# Editing a nanobody against an actinomycete flavin reductase

The target was a flavin reductase family protein from Actinomycetes.

Target sequence: MSLPLQPYTGDVGRLKEVFAEYPSGVAAIGARIEGEEILMIASSFTVGVSYVPPLCSVAIQKSSQTWPRLRSAPRIGVSALGAGHAASVGQLASRRRAGRAAGLGILSTAGGAVLLDGAATWLECRVAGQHEAGDHVIVLLEVVSTGAPTGAPPLVLHRGRMHQPVLMDL

Starting nanobody, numbered sequentially rather than by an antibody scheme: EVQLVESGGGVVQPGGSLRLSCVASRIDISDDIMAWYRQTPGNQRDWLATITALGTTIYADSVKGRFTVSRDNAKNTVYLQMNSLRPEDTALYYCRDDDYSYWGQGTLVTVSS

In silico complex, binder last:
Amino acid sequence: MSLPLQPYTGDVGRLKEVFAEYPSGVAAIGARIEGEEILMIASSFTVGVSYVPPLCSVAIQKSSQTWPRLRSAPRIGVSALGAGHAASVGQLASRRRAGRAAGLGILSTAGGAVLLDGAATWLECRVAGQHEAGDHVIVLLEVVSTGAPTGAPPLVLHRGRMHQPVLMDL
Amino acid sequence: EVQLVESGGGVVQPGGSLRLSCVASRIDISDDIMAWYRQTPGNQRDWLATITALGTTIYADSVKGRFTVSRDNAKNTVYLQMNSLRPEDTALYYCRDDDYSYWGQGTLVTVSS
């Protein structure tokens, strides 16, 4: 069988289609800034970047208008989106920052982290650093607090659609 | 509903130039990766050029040096300047928002003597 690869041509649209075959979780990242809940979602959120110190990461576009506001927050909440959030993903990803959280259960920590009710679990973090990666920055988040698992089924993003995991009969 | 509307197509002689425009409505494309494609009958769409939110551009080898993609975020518009046009550039030209996979309806470019 011939090798099923072809050279990358520079077609970013095709690259995005290929990347979409890789399943990911979906996280909401948020903080309360000057009385306002500021949220963004990302499918690039990654746990286990380091355990000592406890680091996770997220890749954020340099062009993001939301990240500069969140970057200055003393605490950032991370919500592993659950199945109950599936209908809200478009709203949460909206370019119109006002109203992103409308109708969603919002939880806040004493440090100002914003979390979404119904998540599979939560983290409270602080920004530990940034590193440039092309048209993105890779943001390191140091874990300050952890949530217990809730039992909510997590969301999986695959081919642009939201899925729930199904336990394999192995 | 989100719309991308291409314009500026037409009939031009070989060696000529055209400037295509793609105006977006009901979506702000300022932070999006935008691209141009073209299609001839019976073939898949061919990627031509990409412009990132920060203005970085990438071109297919077939058009590099002849085509220039640009954006004007204040007008919610992407452009394709096409110079030194050849008969093989005859196609339906599409604008795409690569972040959300929205396509325009296309504008026809015909290069013939």

All structures and binding changes described here came from computational prediction, not from laboratory measurement.

## 1. Ile33Lys/Tyr100Trp

Ile33Lys in CDR1 and Tyr100Trp in CDR3 together gave a poorer predicted binder than the parent sequence, here the starting nanobody. Ile33 had rested against the target's Val12, while Tyr100 had lain against and hydrogen-bonded to its Arg95. The variant could not be placed reliably on the target. A charged lysine may suit a hydrophobic neighbour badly, and tryptophan lacks tyrosine's hydroxyl, but the two effects could not be separated.

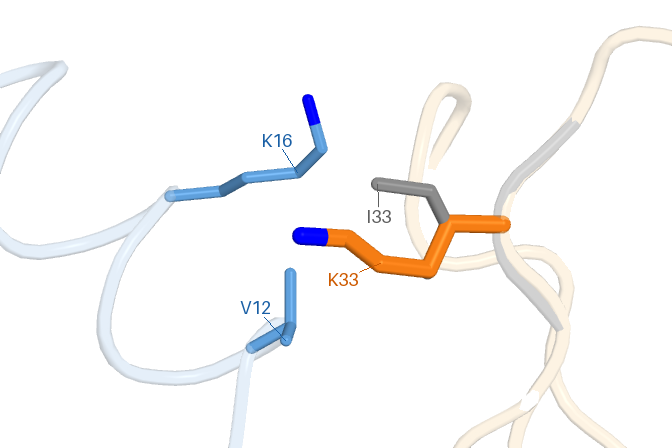
Ile33Lys laid onto the parent's pose near target Val12 and Lys16, with the old side chain gray, the new one orange and target residues blue. Throughout, dashed lines are the polar contacts of just the one model drawn; the text goes by what most predictions agree on, which may be fewer bonds.

## 2. Thr50Phe/Leu54His/Ile58Asn

Three CDR2 edits, Thr50Phe/Leu54His/Ile58Asn, made the nanobody a poorer predicted binder. In the parent sequence, Thr50 met the target's Val12, Leu54 leaned on Lys62, and Ile58 grazed Gly10 and Val12. No dependable binding mode emerged afterwards. Crowding by phenylalanine or the loss of either aliphatic side chain could have been responsible.

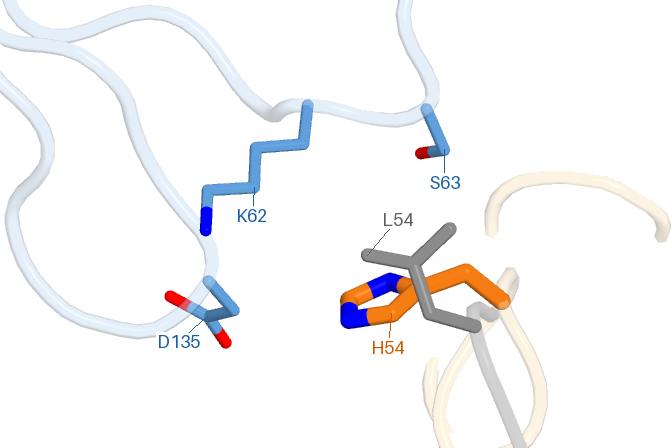
Leu54His with target Lys62, Ser63 and Asp135.

## 3. Arg96Ser/Asp98Gly/Tyr100Glu

The CDR3 variant Arg96Ser/Asp98Gly/Tyr100Glu was a poorer predicted binder. The binder's Arg96 had formed a salt bridge with target Glu17, Asp98 had touched Gly13 and hydrogen-bonded to its backbone, and Tyr100 had engaged Arg95. The variant's placement was uncertain. Glycine removed an acid that sat close to the target's like-charged Asp11, but any relief was presumably outweighed by the interactions given up.

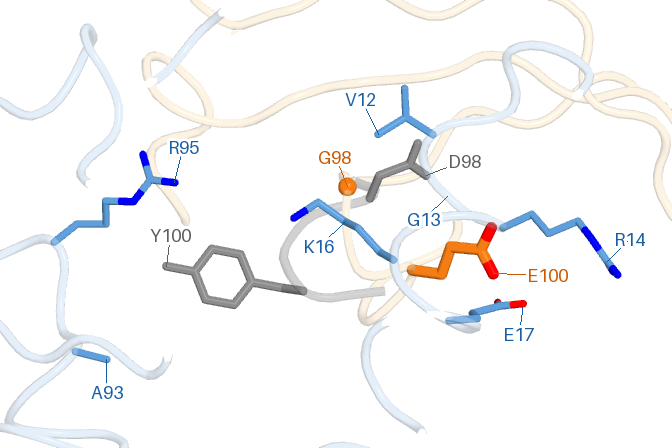
Asp98Gly/Tyr100Glu laid onto the parent's pose, with target residues including Gly13, Lys16, Glu17 and Arg95.

## 4. Thr56Arg

Thr56Arg alone, in CDR2, produced a poorer predicted binder. Thr56 had made no lasting contact with the target, yet with arginine there the model found no convincing complex. The contacts did not explain this result.

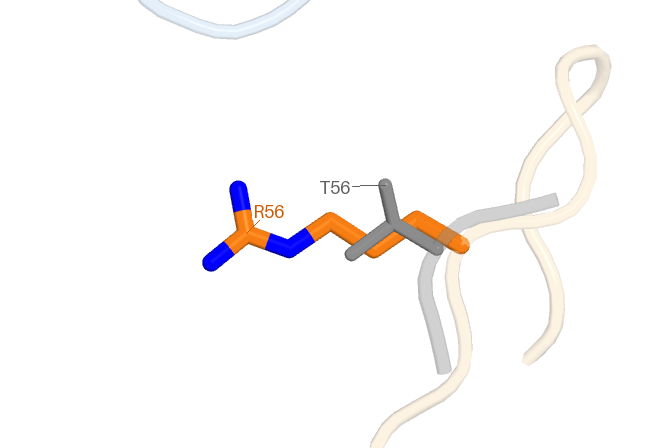
Thr56Arg, with no target residue close enough to be drawn.

## 5. Ile58Lys

With Ile58Lys in CDR2, the nanobody was a poorer predicted binder. Isoleucine had only brushed the target's Gly10 and Val12, but the lysine variant had no reliable pose. Those neighbours offer no charged side chain to pair with, so a nonpolar residue may fit this edge of the interface more comfortably.

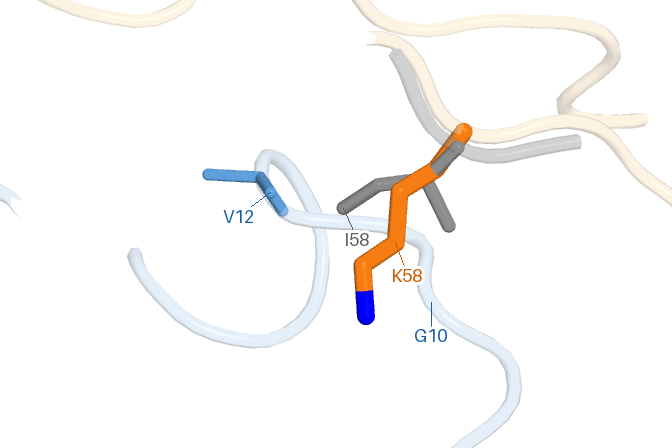
Ile58Lys with target Gly10 and Val12.

## 6. Arg96Asn

The single CDR3 edit Arg96Asn yielded a poorer predicted binder. The arginine had paired with Glu17 on a target helix, and the asparagine variant could not be positioned with confidence. Asparagine is shorter and neutral, so it cannot form that salt bridge. Together with variant 3, this suggested that the charge pair helped anchor the nanobody.

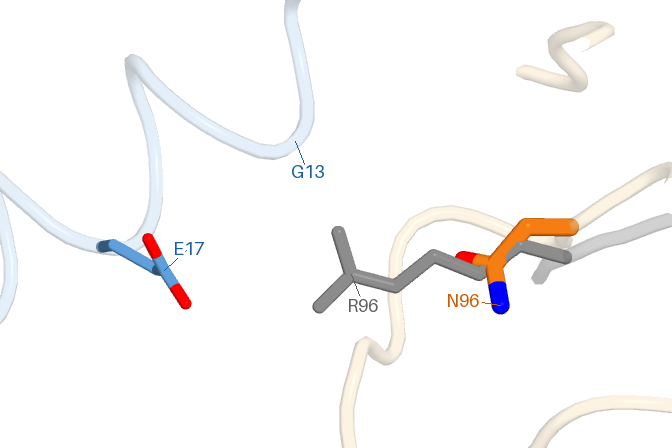
Binder Arg96Asn with target Gly13 and Glu17.

## 7. Ile33Tyr

Ile33Tyr in CDR1 made a far better predicted binder and became the parent sequence. Where isoleucine had reached only the target's Val12, tyrosine lay against Val12, Lys16 and Asp135 and hydrogen-bonded to Asp135. Its ring can cover both valine and the hydrocarbon stem of lysine while holding a hydroxyl out to a carboxylate. That combination probably explained the gain, which came even though the binder's Tyr100 lost its hydrogen bond to target Arg95.

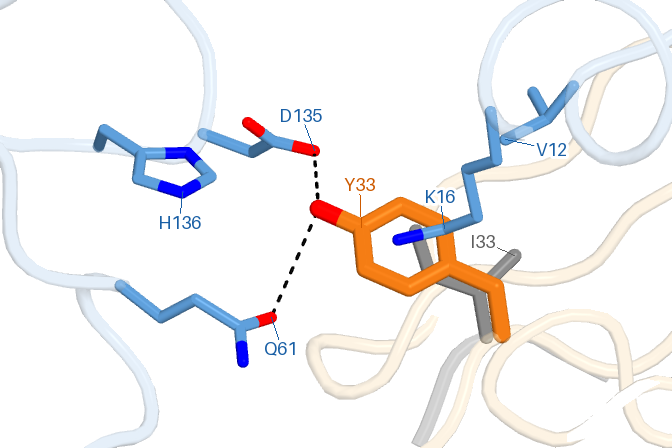
Ile33Tyr with target Val12, Lys16, Gln61, Asp135 and His136.

## 8. Arg26Val/Asp28Thr

The CDR1 pair Arg26Val/Asp28Thr left predicted binding essentially unchanged and was not kept. Neither arginine nor valine at position 26 touched the target consistently. Asp28 had rested on the target's Arg95, which threonine only skimmed, and the binder's Leu54 picked up a contact with Asp135. Either these shifts mattered little or they cancelled out.

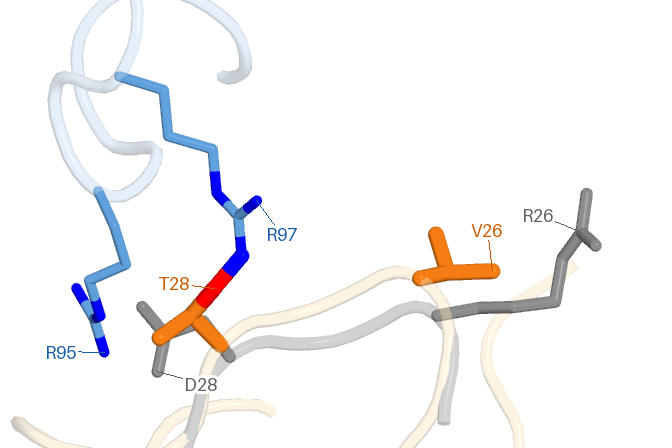
Arg26Val/Asp28Thr with target Arg95 and Arg97.

## 9. Asp28Thr/Leu54Gly

Combining Asp28Thr in CDR1 with Leu54Gly in CDR2 gave a better predicted binder, and both edits joined Tyr33 in the parent sequence. Position 28 let go of the target's Arg95. Leu54 had sat against Lys62 and Ser63, whereas glycine just grazed Ser63. Tyr33 also stopped resting on Asp135, though their hydrogen bond remained.

Contacts were therefore lost, and they did not explain the gain. Glycine may have eased the fit of CDR2 against a polar surface, but it was never tested alone.

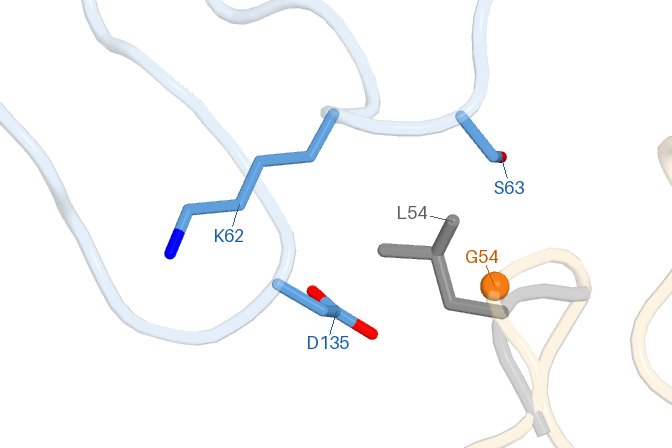
Leu54Gly with target Lys62, Ser63 and Asp135.

## 10. Thr28Ser/Asp32Val

Thr28Ser/Asp32Val, both in CDR1, resulted in a far poorer predicted binder. Neither position had held a steady contact in the parent sequence. Afterwards, serine lightly touched the target's Arg95 and valine still had no partner, so the contacts could not account for so large a drop. One possibility is that valine, whose branching restricts the backbone, disfavoured the loop shape next to Tyr33.

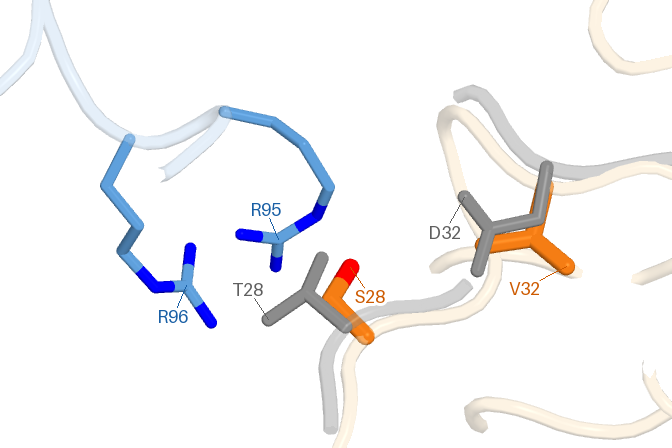
Thr28Ser/Asp32Val with target Arg95 and Arg96.

## 11. Tyr33Val/Thr52Arg/Ile58Leu

A far poorer predicted binder came from Tyr33Val in CDR1 with Thr52Arg and Ile58Leu in CDR2. Tyr33 had covered the target's Val12 and Lys16 and bonded to Asp135, Thr52 had brushed Asp135, and Ile58 now rested on Gly10. The variant had no trustworthy pose. Valine lacks tyrosine's reach and hydroxyl, making it the natural suspect after variant 7, although the CDR2 edits may have contributed.

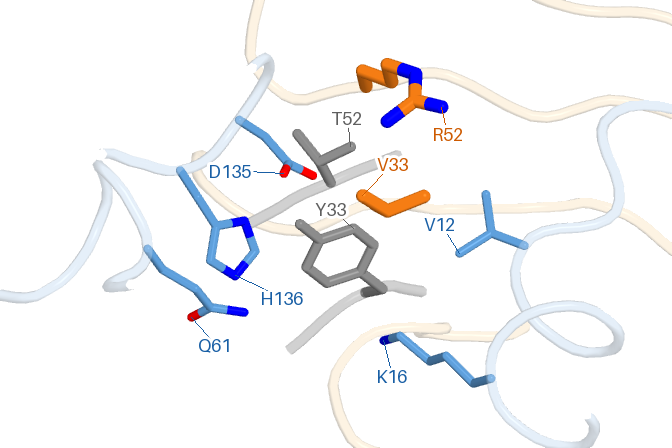
Tyr33Val/Thr52Arg with target Val12, Lys16, Gln61, Asp135 and His136.

## 12. Thr28Asp/Ala53Tyr/Ile58Asn

Thr28Asp in CDR1, joined by Ala53Tyr and Ile58Asn in CDR2, made a far poorer predicted binder. The restored Asp28 gained a hydrogen bond to target Arg95 involving backbone atoms. Ala53 had only skimmed Gln61 and Ser63, while tyrosine pressed against both and against Asp135, and hydrogen-bonded to the backbones of Lys62 and Asp135. Asn58 merely grazed Thr9 and Gly10, loosening the contact isoleucine had made with Gly10.

The added contacts evidently did not ensure a better prediction. Bulk at position 53 or polarity at 58 may have disturbed the overall fit.

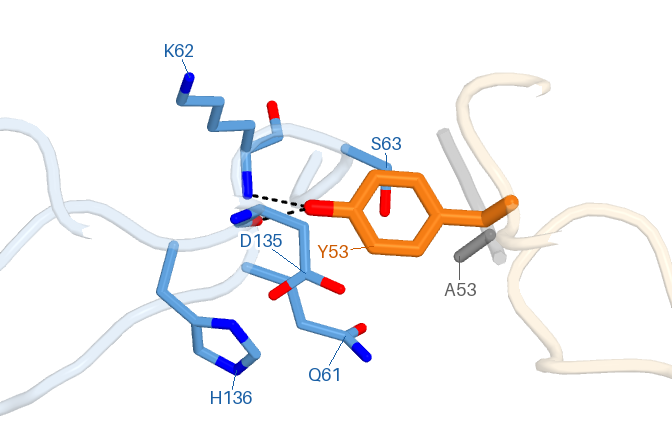
Ala53Tyr with target Gln61, Lys62, Ser63, Asp135 and His136.

## 13. Ala53Gln

On its own, Ala53Gln in CDR2 gave a poorer predicted binder. Alanine's light touch on the target's Gln61 and Ser63 was replaced by firmer contact and a hydrogen bond with Ser63. The new bond may not have repaid the cost of immobilising a flexible side chain and stripping away its water. Both larger residues tried here appeared in poorer variants, suggesting that this position was best kept small.

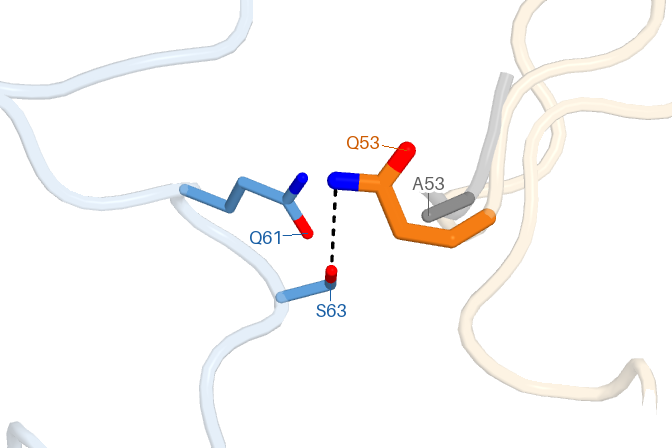
Ala53Gln with target Gln61 and Ser63.

## 14. Ser30Thr

The Ser30Thr variant, edited in CDR1, was about as good a predicted binder as the parent sequence and was not carried forward. Neither residue made a persistent target contact, so the added methyl group apparently had nothing to improve or obstruct.

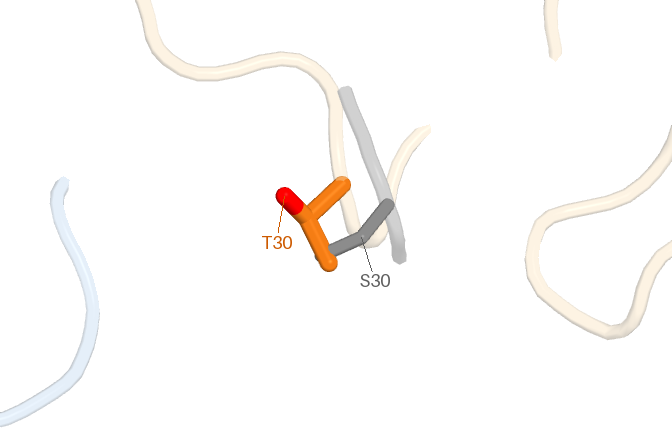
Ser30Thr, with no target residue near enough to be shown.

## 15. Asp31Gly/Tyr100Lys

Pairing Asp31Gly in CDR1 with Tyr100Lys in CDR3 produced a poorer predicted binder. Asp31 had lain against the target's Arg95, while glycine only brushed Arg95 and Gln61. Position 100 had no steady contact before or after. Removing an acid and adding a base may have made the surface less welcoming to Arg95, but neither edit could be blamed individually.

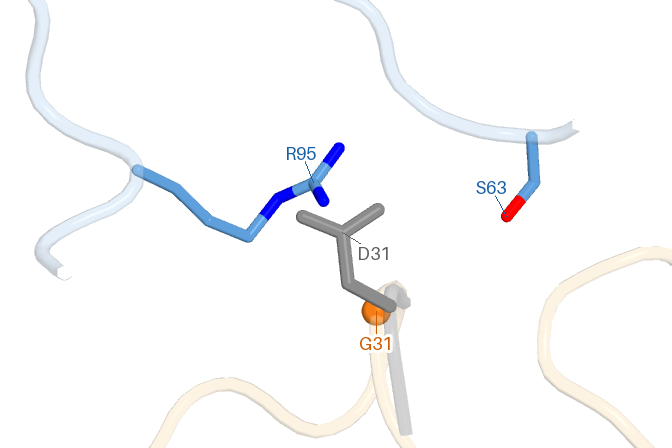
Asp31Gly with target Ser63 and Arg95.

## 16. Tyr33Val/Ile58Arg/Asp99Thr

Tyr33Val/Ile58Arg/Asp99Thr, spanning all three CDRs, was a far poorer predicted binder. It removed the tyrosine that linked the target's Val12, Lys16 and Asp135, the isoleucine against Gly10, and the aspartate that formed a salt bridge with Lys16. The model could not settle on a credible complex. The result echoed variants 5 and 11 but left the separate value of Asp99 unknown.

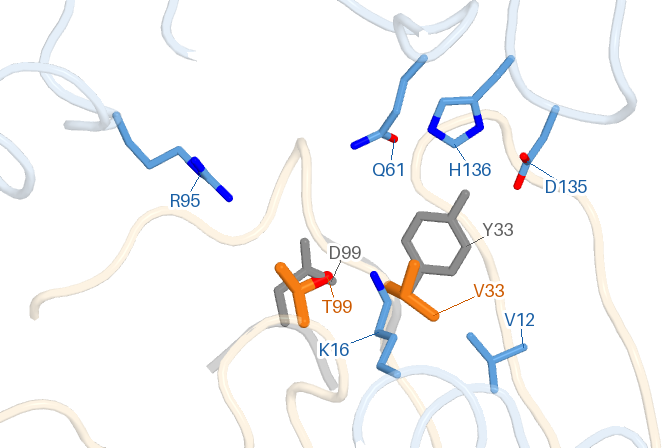
Tyr33Val/Asp99Thr laid onto the parent's pose, with target residues including Val12, Lys16, Arg95 and Asp135.

## 17. Arg26Val/Asp31Gly/Asp32Gly

The CDR1 edits Arg26Val/Asp31Gly/Asp32Gly gave a better predicted binder, and all three were kept. Positions 26 and 32, previously without steady partners, now grazed the target's Arg96 and Arg95 respectively. Position 31 traded its firmer contact with Arg95 for light ones with Gln61 and Arg95.

The larger changes occurred at unedited binder residues. Thr28 gained hydrogen bonding with target Arg95, including a backbone-to-backbone bond, and Asp97 in CDR3 formed a salt bridge with the same arginine. Adjacent glycines may have let CDR1 rearrange around it. Arg26Val had earlier appeared in a neutral variant and Asp31Gly in a poorer one, so the credit belonged to the combination.

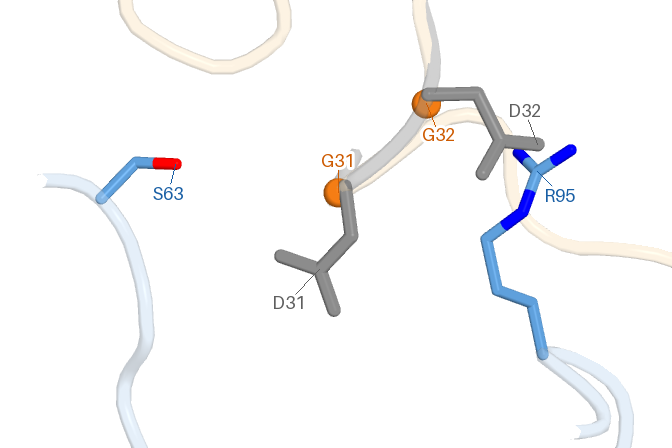
Asp31Gly/Asp32Gly with target Ser63 and Arg95.

## What this target wants from a binder

Variant 17 was the best design overall, differing from the start by Arg26Val/Asp28Thr/Asp31Gly/Asp32Gly/Ile33Tyr/Leu54Gly. It was a far better predicted binder than the starting nanobody, although its modelled interface was only moderately confident.

Final sequence: EVQLVESGGGVVQPGGSLRLSCVASVITISGGYMAWYRQTPGNQRDWLATITAGGTTIYADSVKGRFTVSRDNAKNTVYLQMNSLRPEDTALYYCRDDDYSYWGQGTLVTVSS

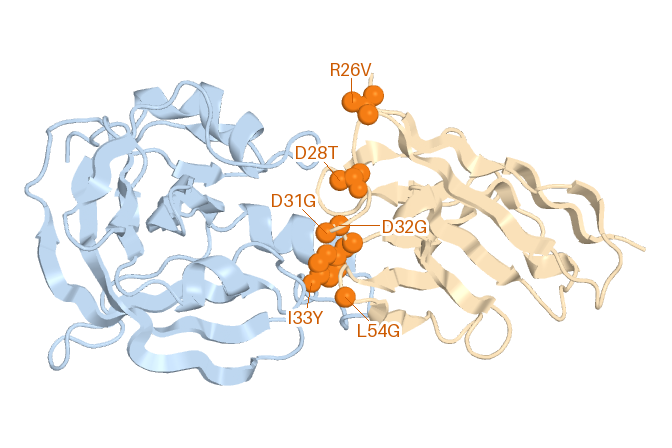
The final complex, with the target pale blue, the binder pale orange and side chains that differ from the start shown as orange spheres.

The predictions most clearly favoured tyrosine at binder position 33, with its ring against the target's Val12 and Lys16 and its hydroxyl toward Asp135. They also favoured complementary charges in CDR3: Arg96 opposite target Glu17, Asp99 opposite Lys16 and Asp97 opposite Arg95. Of these three binder residues, only Arg96 was tested by a single edit.

The target's segment from Gly10 to Gly13 was met by aromatic and compact side chains. Framework Tyr37 hydrogen-bonded to Asp11, framework Trp47 covered Gly10 and Asp11, and Thr50 and Ile58 rested on Val12 and Gly10 respectively. Asp98 bonded to the Gly13 backbone despite lying near the like-charged Asp11. On the target's loop around Arg95, the binder's Thr28 hydrogen-bonded to that arginine, while Tyr100 lay against it and bonded to the backbone of Ala93.

Elsewhere the predictions favoured small binder residues: alanine at 53 and, as parts of combined edits, glycine at 31, 32 and 54. They argued against neutralising the binder's Arg96, placing arginine at 56 or lysine at 58, and enlarging position 53 merely to add contacts. Valine at 32 or 33 also looked worth avoiding, though it was only ever tested alongside other edits.